Mutations in a nanobody against the phage tail assembly chaperone of Eikenella corrodens

Target sequence: MAEAERQARRYFKLHKPIKDREQSKWDALEQIYQQTGIRKPDLDNPPVIPPAVTHVWAWFFELNRARQSGMGLNPLSWGEIDAYCRLTGQRMQRWELNLLVIFDTAFLDVMQKDETEVKEGLDNAETDV

Starting nanobody, numbered sequentially rather than by an antibody scheme: QVQLVETGGGLVQAGGSLRLSCAASGRTISNYDMAWFRQAPGTEREFVALISFVGLTDYADSVKGRFVISRDNDKNMAYLQMNSLKSEDTAIYYCGARRGLFTGSPYEPSSYSYWGQGTQVTVSS

Here is the predicted structure of the unmutated complex.
Amino acid sequence: MAEAERQARRYFKLHKPIKDREQSKWDALEQIYQQTGIRKPDLDNPPVIPPAVTHVWAWFFELNRARQSGMGLNPLSWGEIDAYCRLTGQRMQRWELNLLVIFDTAFLDVMQKDETEVKEGLDNAETDV
Amino acid sequence: QVQLVETGGGLVQAGGSLRLSCAASGRTISNYDMAWFRQAPGTEREFVALISFVGLTDYADSVKGRFVISRDNDKNMAYLQMNSLKSEDTAIYYCGARRGLFTGSPYEPSSYSYWGQGTQVTVSS
Repeated sequence: MAEAERQARRYFKLHKPIKDREQSKWDALEQIYQQTGIRKPDLDNPPVIPPAVTHVWAWFFELNRARQSGMGLNPLSWGEIDAYCRLTGQRMQRWELNLLVIFDTAFLDVMQKDETEVKEGLDNAETDV
Repeated sequence: QVQLVETGGGLVQAGGSLRLSCAASGRTISNYDMAWFRQAPGTEREFVALISFVGLTDYADSVKGRFVISRDNDKNMAYLQMNSLKSEDTAIYYCGARRGLFTGSPYEPSSYSYWGQGTQVTVSS
């Protein structure tokens, strides 16, 4: 559970696009390697979701692309998760559902920082966590 | 910047098979959803097949059971195996890529950031 959350947060941080550039930290690491031959540590040791929970990781991304995030990101609702289970025939155990919510929380925490940083930048405030 | 190049199109008789390839360069595609779309003259670009970066697949109803999408991340390739081809499958086939963590419908062309130039598939009756 804790290892899966840690790796999920690593994944989201590395792969989220930075400031409308359509480039992530991961893409920058790959570009450095292509240009210089230097492999920085995160490129050699990428996030790895524990094999035992990769099915929950896949469920998260199926739900994520149906989330309909327009003006902002909302948490996955119990109604959306229930609809997914009914339409696909998936049965989730309690621990799987708890992990799905952990993945969603980690995703929102990482992705919503860009919106906060943009607002702080407009106010000329120093970027903070 | 991902460059995509489709190959494998051509002329084939109805009932025949073709295998399309999509070669990616510039970035590795292991974290991208890959999809095939097609466009016939006088129509809009339509969804054909999707393989997500976690390996989940989906197909348009018109090709289900006949087409198989796959990927090989080590080779930076995506593929579309097309069997039992029909004249209505005649179109230019485009490979598209989008980040796997993007929200929004993978069935809409507008959600894809990178496209190939397309490859013509012509099915004669």

All structures and outcomes described here were computed, not measured.

Variant 1. The binder received p.Ser30Glu in CDR1 and p.Thr103Arg in CDR3. Ser30 had no steady contact, while Thr103 grazed the target around Asn64 and Leu73. With these mutations, predicted binding ended up worse, and the starting design remained the current lead. Arg103 hydrogen-bonded to target Arg67 and Ser69, and Glu30 brushed target Trp26. The added contacts did not explain the decline.

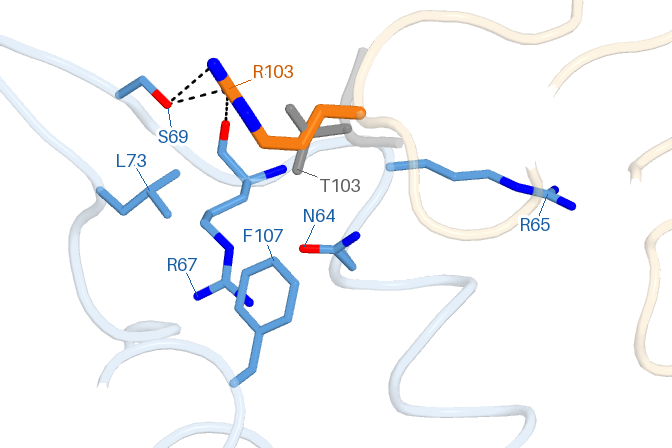
Mutation p.Thr103Arg near target Arg67, Ser69 and Leu73, with the old side chain gray, the new one orange and target residues blue. Throughout, dashed lines are the polar contacts of just the one model drawn; some don't hold up in repeat predictions, and the text doesn't count them.

Variant 2. In CDR3, p.Thr103Gln and p.Ser105Trp replaced two residues in light contact with target Arg65. This variant was a weaker predicted binder than the current lead. Gln103 hydrogen-bonded to target Asn64 and Trp105 lay against target Ala66, but binder Leu101 lost its backbone bond to Asn64, suggesting a displaced loop.

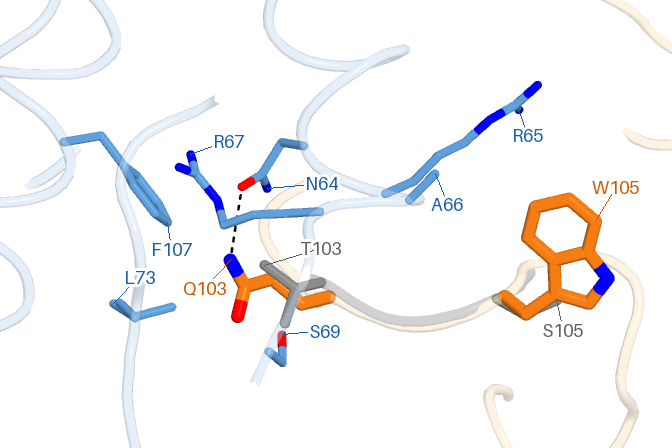
Mutations p.Thr103Gln and p.Ser105Trp near target Asn64, Arg65 and Ala66.

Variant 3. Mutation p.Thr28Asn altered a hydrogen-bond partner of target Glu30, and p.Phe53Tyr altered a CDR2 ring resting on target Tyr11 and Phe61. The computed verdict was strongly detrimental. No reliable complex emerged, so neither mutation could be singled out.

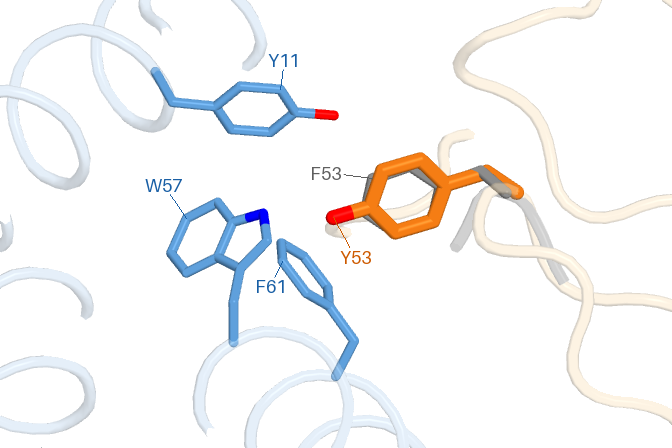
Mutation p.Phe53Tyr near target Tyr11, Trp57 and Phe61.

Variant 4. Next came p.Asn31His and p.Arg99Lys. Asn31 had hydrogen-bonded to target Tyr11 and touched His15; Arg99 had engaged target Pro17, the Glu22 backbone and Asp27. According to the prediction, the variant bound better, and it became the current lead. His31 kept the earlier contacts and added target Trp26, while Lys99 retained the backbone bond and the Asp27 salt bridge. A polar ring plausibly suited this aromatic patch, although the two mutations were not separated.

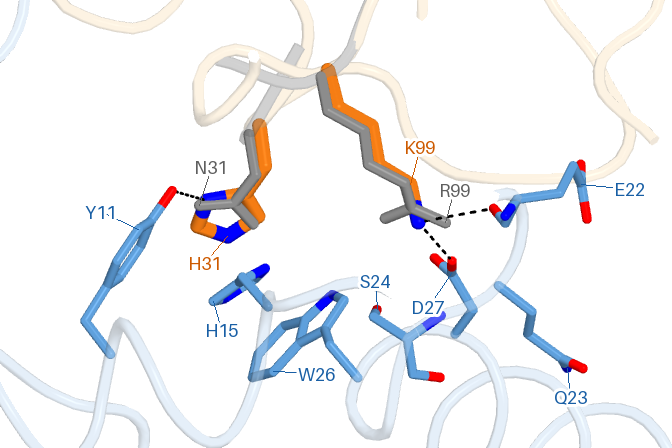
Mutations p.Arg99Lys and p.Asn31His near target Tyr11, His15, Glu22, Trp26 and Asp27.

Variant 5. Mutation p.Ser52Ala changed a residue skimming target Arg65, and p.Leu101Thr changed one nestled among target Phe12, His15, Lys16, Phe107 and Met111. Modelled binding ended up far worse. Ala52 still skimmed Arg65, but Thr101 traded those contacts for target Tyr11 and lost the backbone bond to Asn64. Threonine was probably too small and polar for this largely hydrophobic pocket.

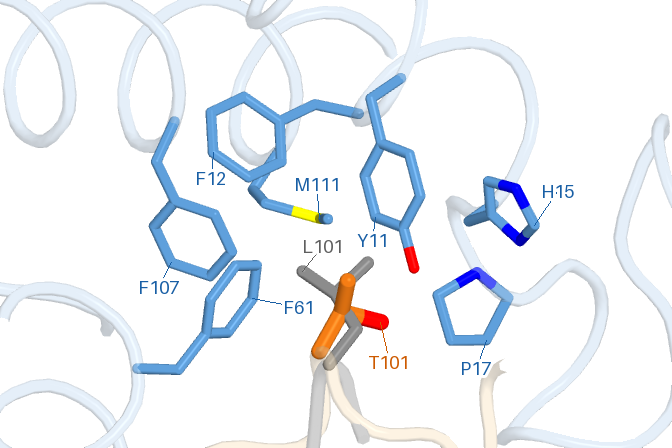
Mutation p.Leu101Thr near target Tyr11, Phe12, His15, Phe107 and Met111.

Variant 6. Mutation p.Leu101Ile, in the same pocket, accompanied p.Thr103Gln, where threonine made only glancing contacts. The variant was a stronger predicted binder and became the current lead. Ile101 kept most pocket contacts and the backbone bond to target Asn64, and reached target Phe61. Gln103 hydrogen-bonded to Asn64 and lay against target Arg67 and Leu73. Since Gln103 also featured in the weaker variant 2, any benefit from it apparently depended on its neighbors.

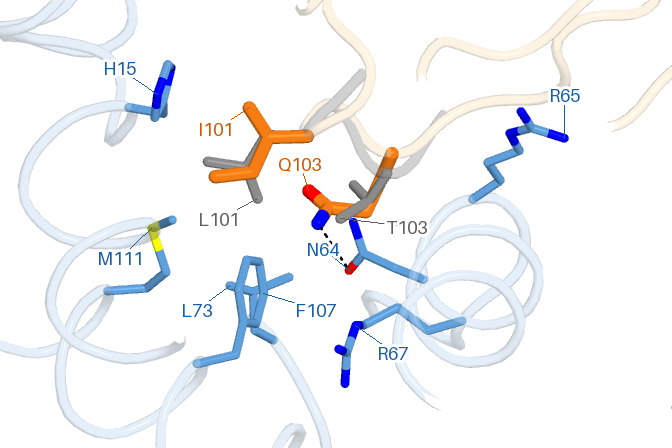
Mutations p.Leu101Ile and p.Thr103Gln near target Asn64, Arg67, Leu73, Phe107 and Met111.

Variant 7. Mutations p.Lys99His and p.Ile101Phe replaced the salt-bridge partner of target Asp27 and the pocket residue. The pair was computed to be strongly detrimental. The binder found no dependable placement; histidine is shorter than lysine and mostly neutral, and phenylalanine may have crowded the pocket.

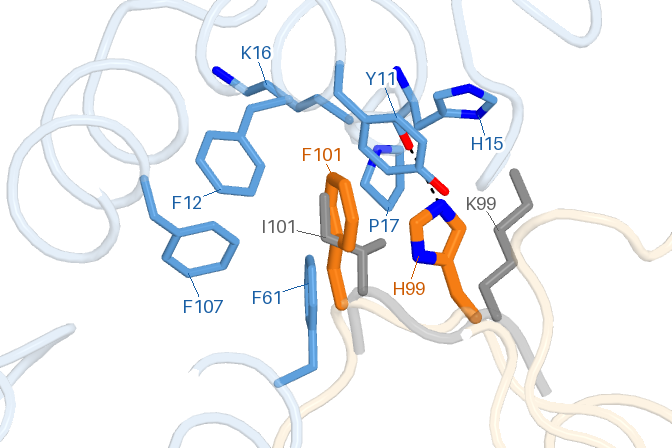
Mutations p.Ile101Phe and p.Lys99His near target Phe12, His15, Phe61 and Phe107.

Variant 8. Mutation p.Arg27Ser removed an arginine paired with target Glu22 and Asp27, while p.Arg98Lys changed one grazing target Arg65. The prediction had this variant binding worse than the current lead. Ser27 hydrogen-bonded to target Glu30, and Lys98 made no lasting contact. Losing the salt bridges to this acidic patch was the likely cost.

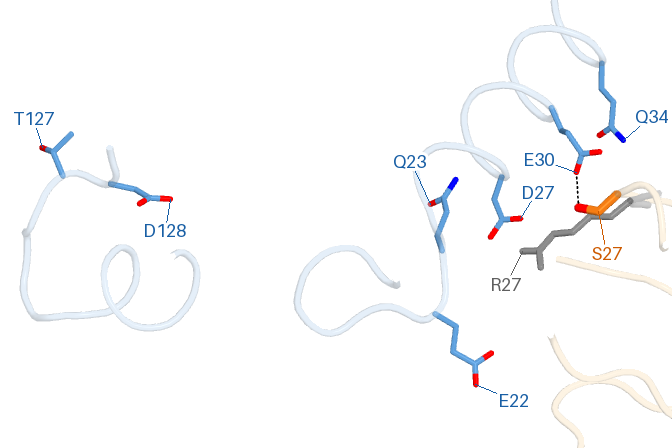
Mutation p.Arg27Ser near target Glu22, Asp27 and Glu30.

Variant 9. Mutation p.Val54Leu enlarged a residue resting on target Ala58, and p.Ile101Val shortened the pocket residue. Predicted binding came out far worse. Leu54 added target Trp57 and Phe61, while Val101 lost target Phe12, His15 and Met111 and shifted toward Phe60. Several CDR1 contacts also disappeared, suggesting that the whole binder had moved.

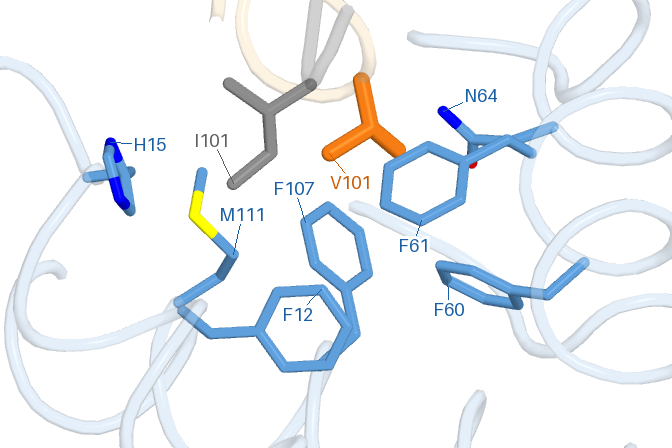
Mutation p.Ile101Val near target Phe12, His15, Phe60, Phe61 and Met111.

Variant 10. Mutation p.His31Gln replaced the ring touching target Tyr11, His15 and Trp26, and p.Tyr114Arg replaced a hydrogen-bond partner of target Glu22. This was a much weaker predicted binder than the current lead. Gln31 lost Trp26. Arg114 formed a salt bridge with Glu22, but binder Arg27 and Tyr32 lost their bonds to it, so the new charge may simply have displaced existing partners.

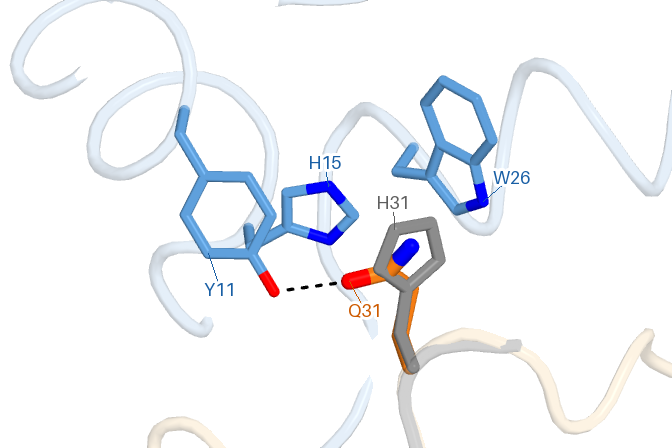
Mutation p.His31Gln near target Tyr11, His15 and Trp26.

Variant 11. Mutation p.Phe53Trp enlarged the ring against target Phe61, and p.Ile101Leu restored the original pocket residue. The modelled effect was severely detrimental. No credible complex formed. Because leucine had been accommodated in earlier leads, the bulky tryptophan was the likelier cause.

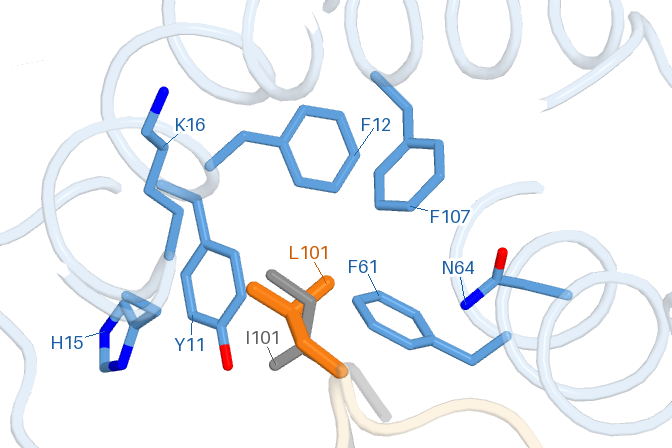
Mutation p.Ile101Leu near target Phe12, His15, Phe61 and Phe107.

Variant 12. Mutation p.Leu50Val shortened a CDR2 residue brushing target Arg65, and p.Lys99Arg reverted the lysine engaging target Glu22, Ser24 and Asp27. By prediction, the variant bound worse than the current lead. Val50 lost contact. Arg99 kept the salt bridge and backbone bond but lost the Ser24 bond and the packing against Glu22, hinting that lysine fitted more closely.

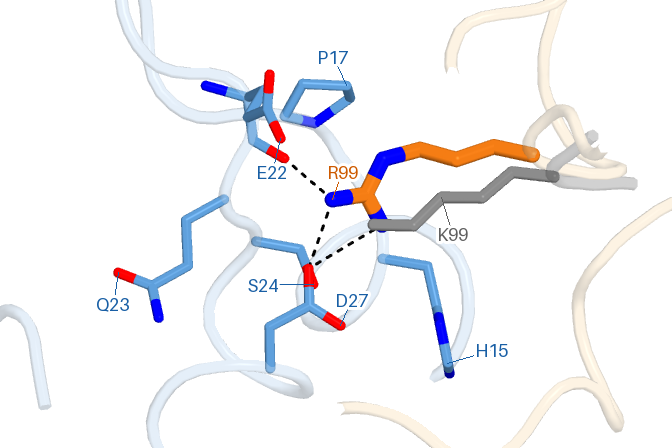
Mutation p.Lys99Arg near target Glu22, Ser24 and Asp27.

Variant 13. Mutations p.Ile101Tyr and p.Phe102Trp enlarged the pocket residue and its neighbor, which rested on target Pro17 and Glu22. Computed binding ended up far worse. The docking was uncertain, as in variant 7, consistent with a pocket ill suited to aromatic rings, though neither variant isolated position 101.

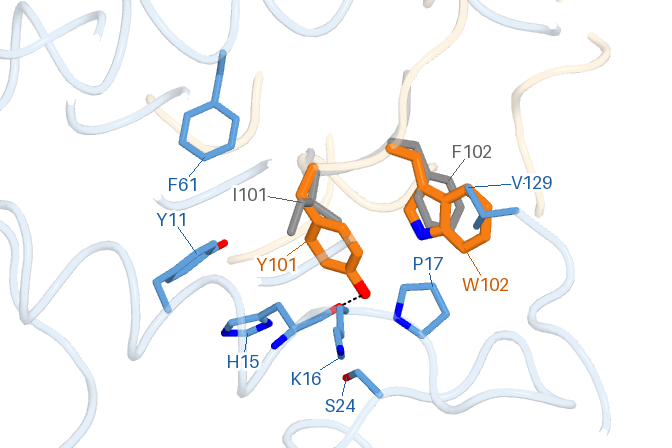
Mutations p.Ile101Tyr and p.Phe102Trp near target His15, Pro17 and Phe61.

Variant 14. Mutation p.Tyr32Arg replaced a hydrogen-bond partner of target Glu22, and p.Ser52Tyr put a ring where serine had skimmed target Arg65. The variant was predicted to be a far weaker binder. With no trustworthy complex to inspect, crowding by either residue remained conjecture.

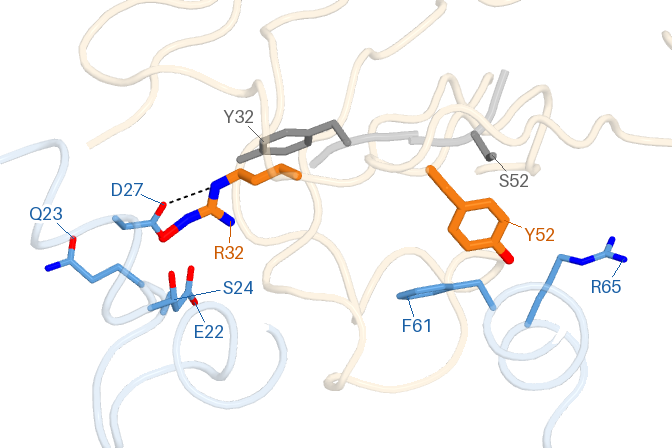
Mutations p.Tyr32Arg and p.Ser52Tyr near target Glu22, Asp27 and Arg65.

Variant 15. Mutation p.Phe102Ile removed the ring against target Pro17 and Glu22, and p.Gly104Asn replaced a glycine bonded backbone to backbone with target Arg65. The predicted verdict was detrimental. Both new residues made only faint contact, and binder Gln103 lost its bond to target Asn64. Glycine may have permitted a loop shape that asparagine disturbed.

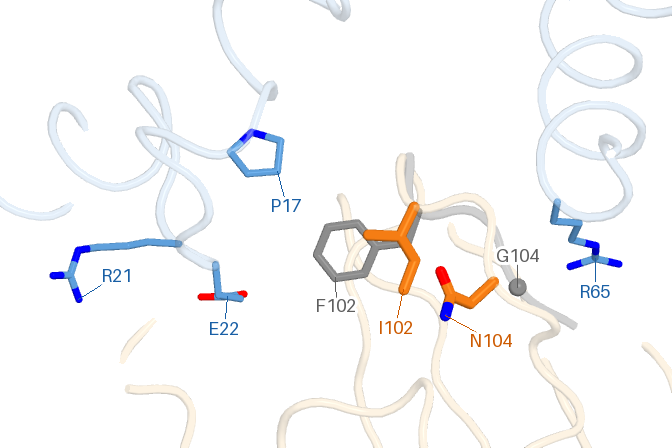
Mutations p.Phe102Ile and p.Gly104Asn near target Pro17, Glu22 and Arg65.

Variant 16. Mutation p.Leu56Thr changed a CDR2 residue lying against target Glu62, and p.Arg98Ile changed one grazing target Arg65. According to the prediction, the variant bound better, and it became the current lead. Both positions kept their contacts, while binder Lys99 and Phe102 gained backbone bonds to Arg65. Removing a nearby positive charge may have let CDR3 settle against Arg65, and threonine may have suited the charged Glu62 better than leucine did.

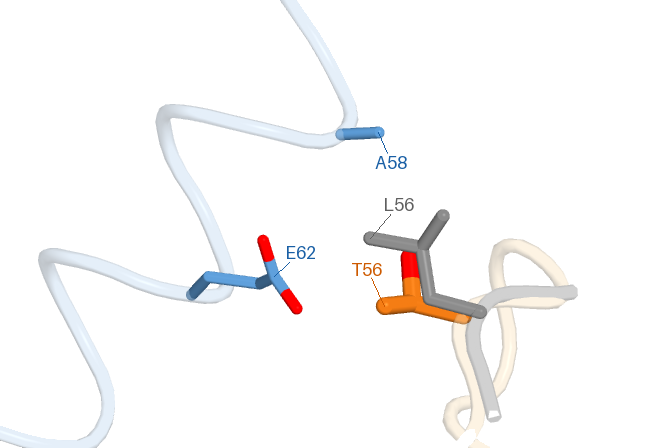
Mutation p.Leu56Thr near target Ala58 and Glu62.

Variant 17. Mutation p.Asp33Trp replaced the salt-bridge partner of target Arg65, and p.Ile98Asp put an acid where isoleucine had grazed that arginine. Modelled binding ended up far worse. No reliable complex remained, suggesting that the new acid could not make up for the lost charge pair and the added bulk.

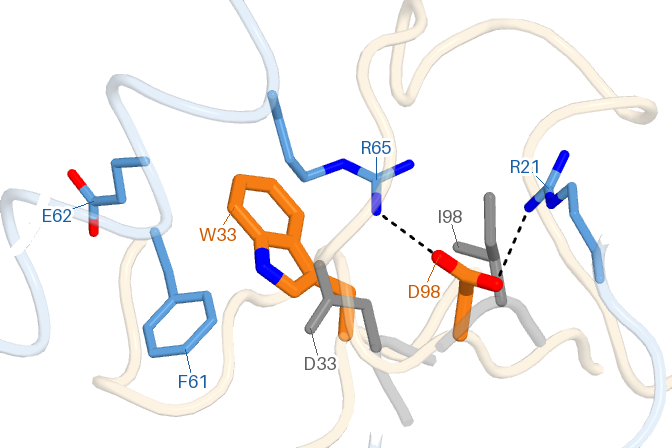
Mutations p.Asp33Trp and p.Ile98Asp near target Phe61, Glu62 and Arg65.

Variant 16 was the best design overall, with a confidently modelled interface and far better predicted binding than the start. It carried p.Asn31His, p.Leu56Thr, p.Arg98Ile, p.Arg99Lys, p.Leu101Ile and p.Thr103Gln.

Final sequence: QVQLVETGGGLVQAGGSLRLSCAASGRTISHYDMAWFRQAPGTEREFVALISFVGTTDYADSVKGRFVISRDNDKNMAYLQMNSLKSEDTAIYYCGAIKGIFQGSPYEPSSYSYWGQGTQVTVSS

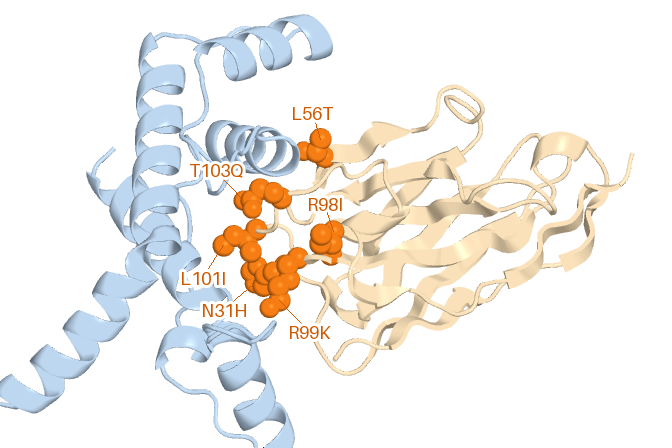
The final complex, with the target pale blue, the binder pale orange and side chains that differ from the start as orange spheres.

Although every mutation was tested in a pair, the predictions favored a consistent pattern. The target pocket of Phe12, His15, Phe107 and Met111 accepted a medium aliphatic side chain at binder position 101, with isoleucine in the best design; variants with smaller or aromatic residues there fared far worse. The target's aromatic surface suited binder His31 against Tyr11 and Trp26, and Phe53, without enlargement, against Phe61. Acidic target Glu22 and Asp27 favored positive charges at binder positions 27 and 99, supported by tyrosine at 114, while binder Thr28 supplied a hydrogen bond to target Glu30.

Around target Asn64 and Arg65, the predictions favored binder Asp33 for the salt bridge, uncharged Ile98, and a CDR3 tip of Phe102, Gln103 and Gly104 that preserved the backbone hydrogen bonds. They argued against adding tryptophans or further arginines, and against gaining peripheral contacts at the expense of the pocket, the salt bridges or that backbone pairing.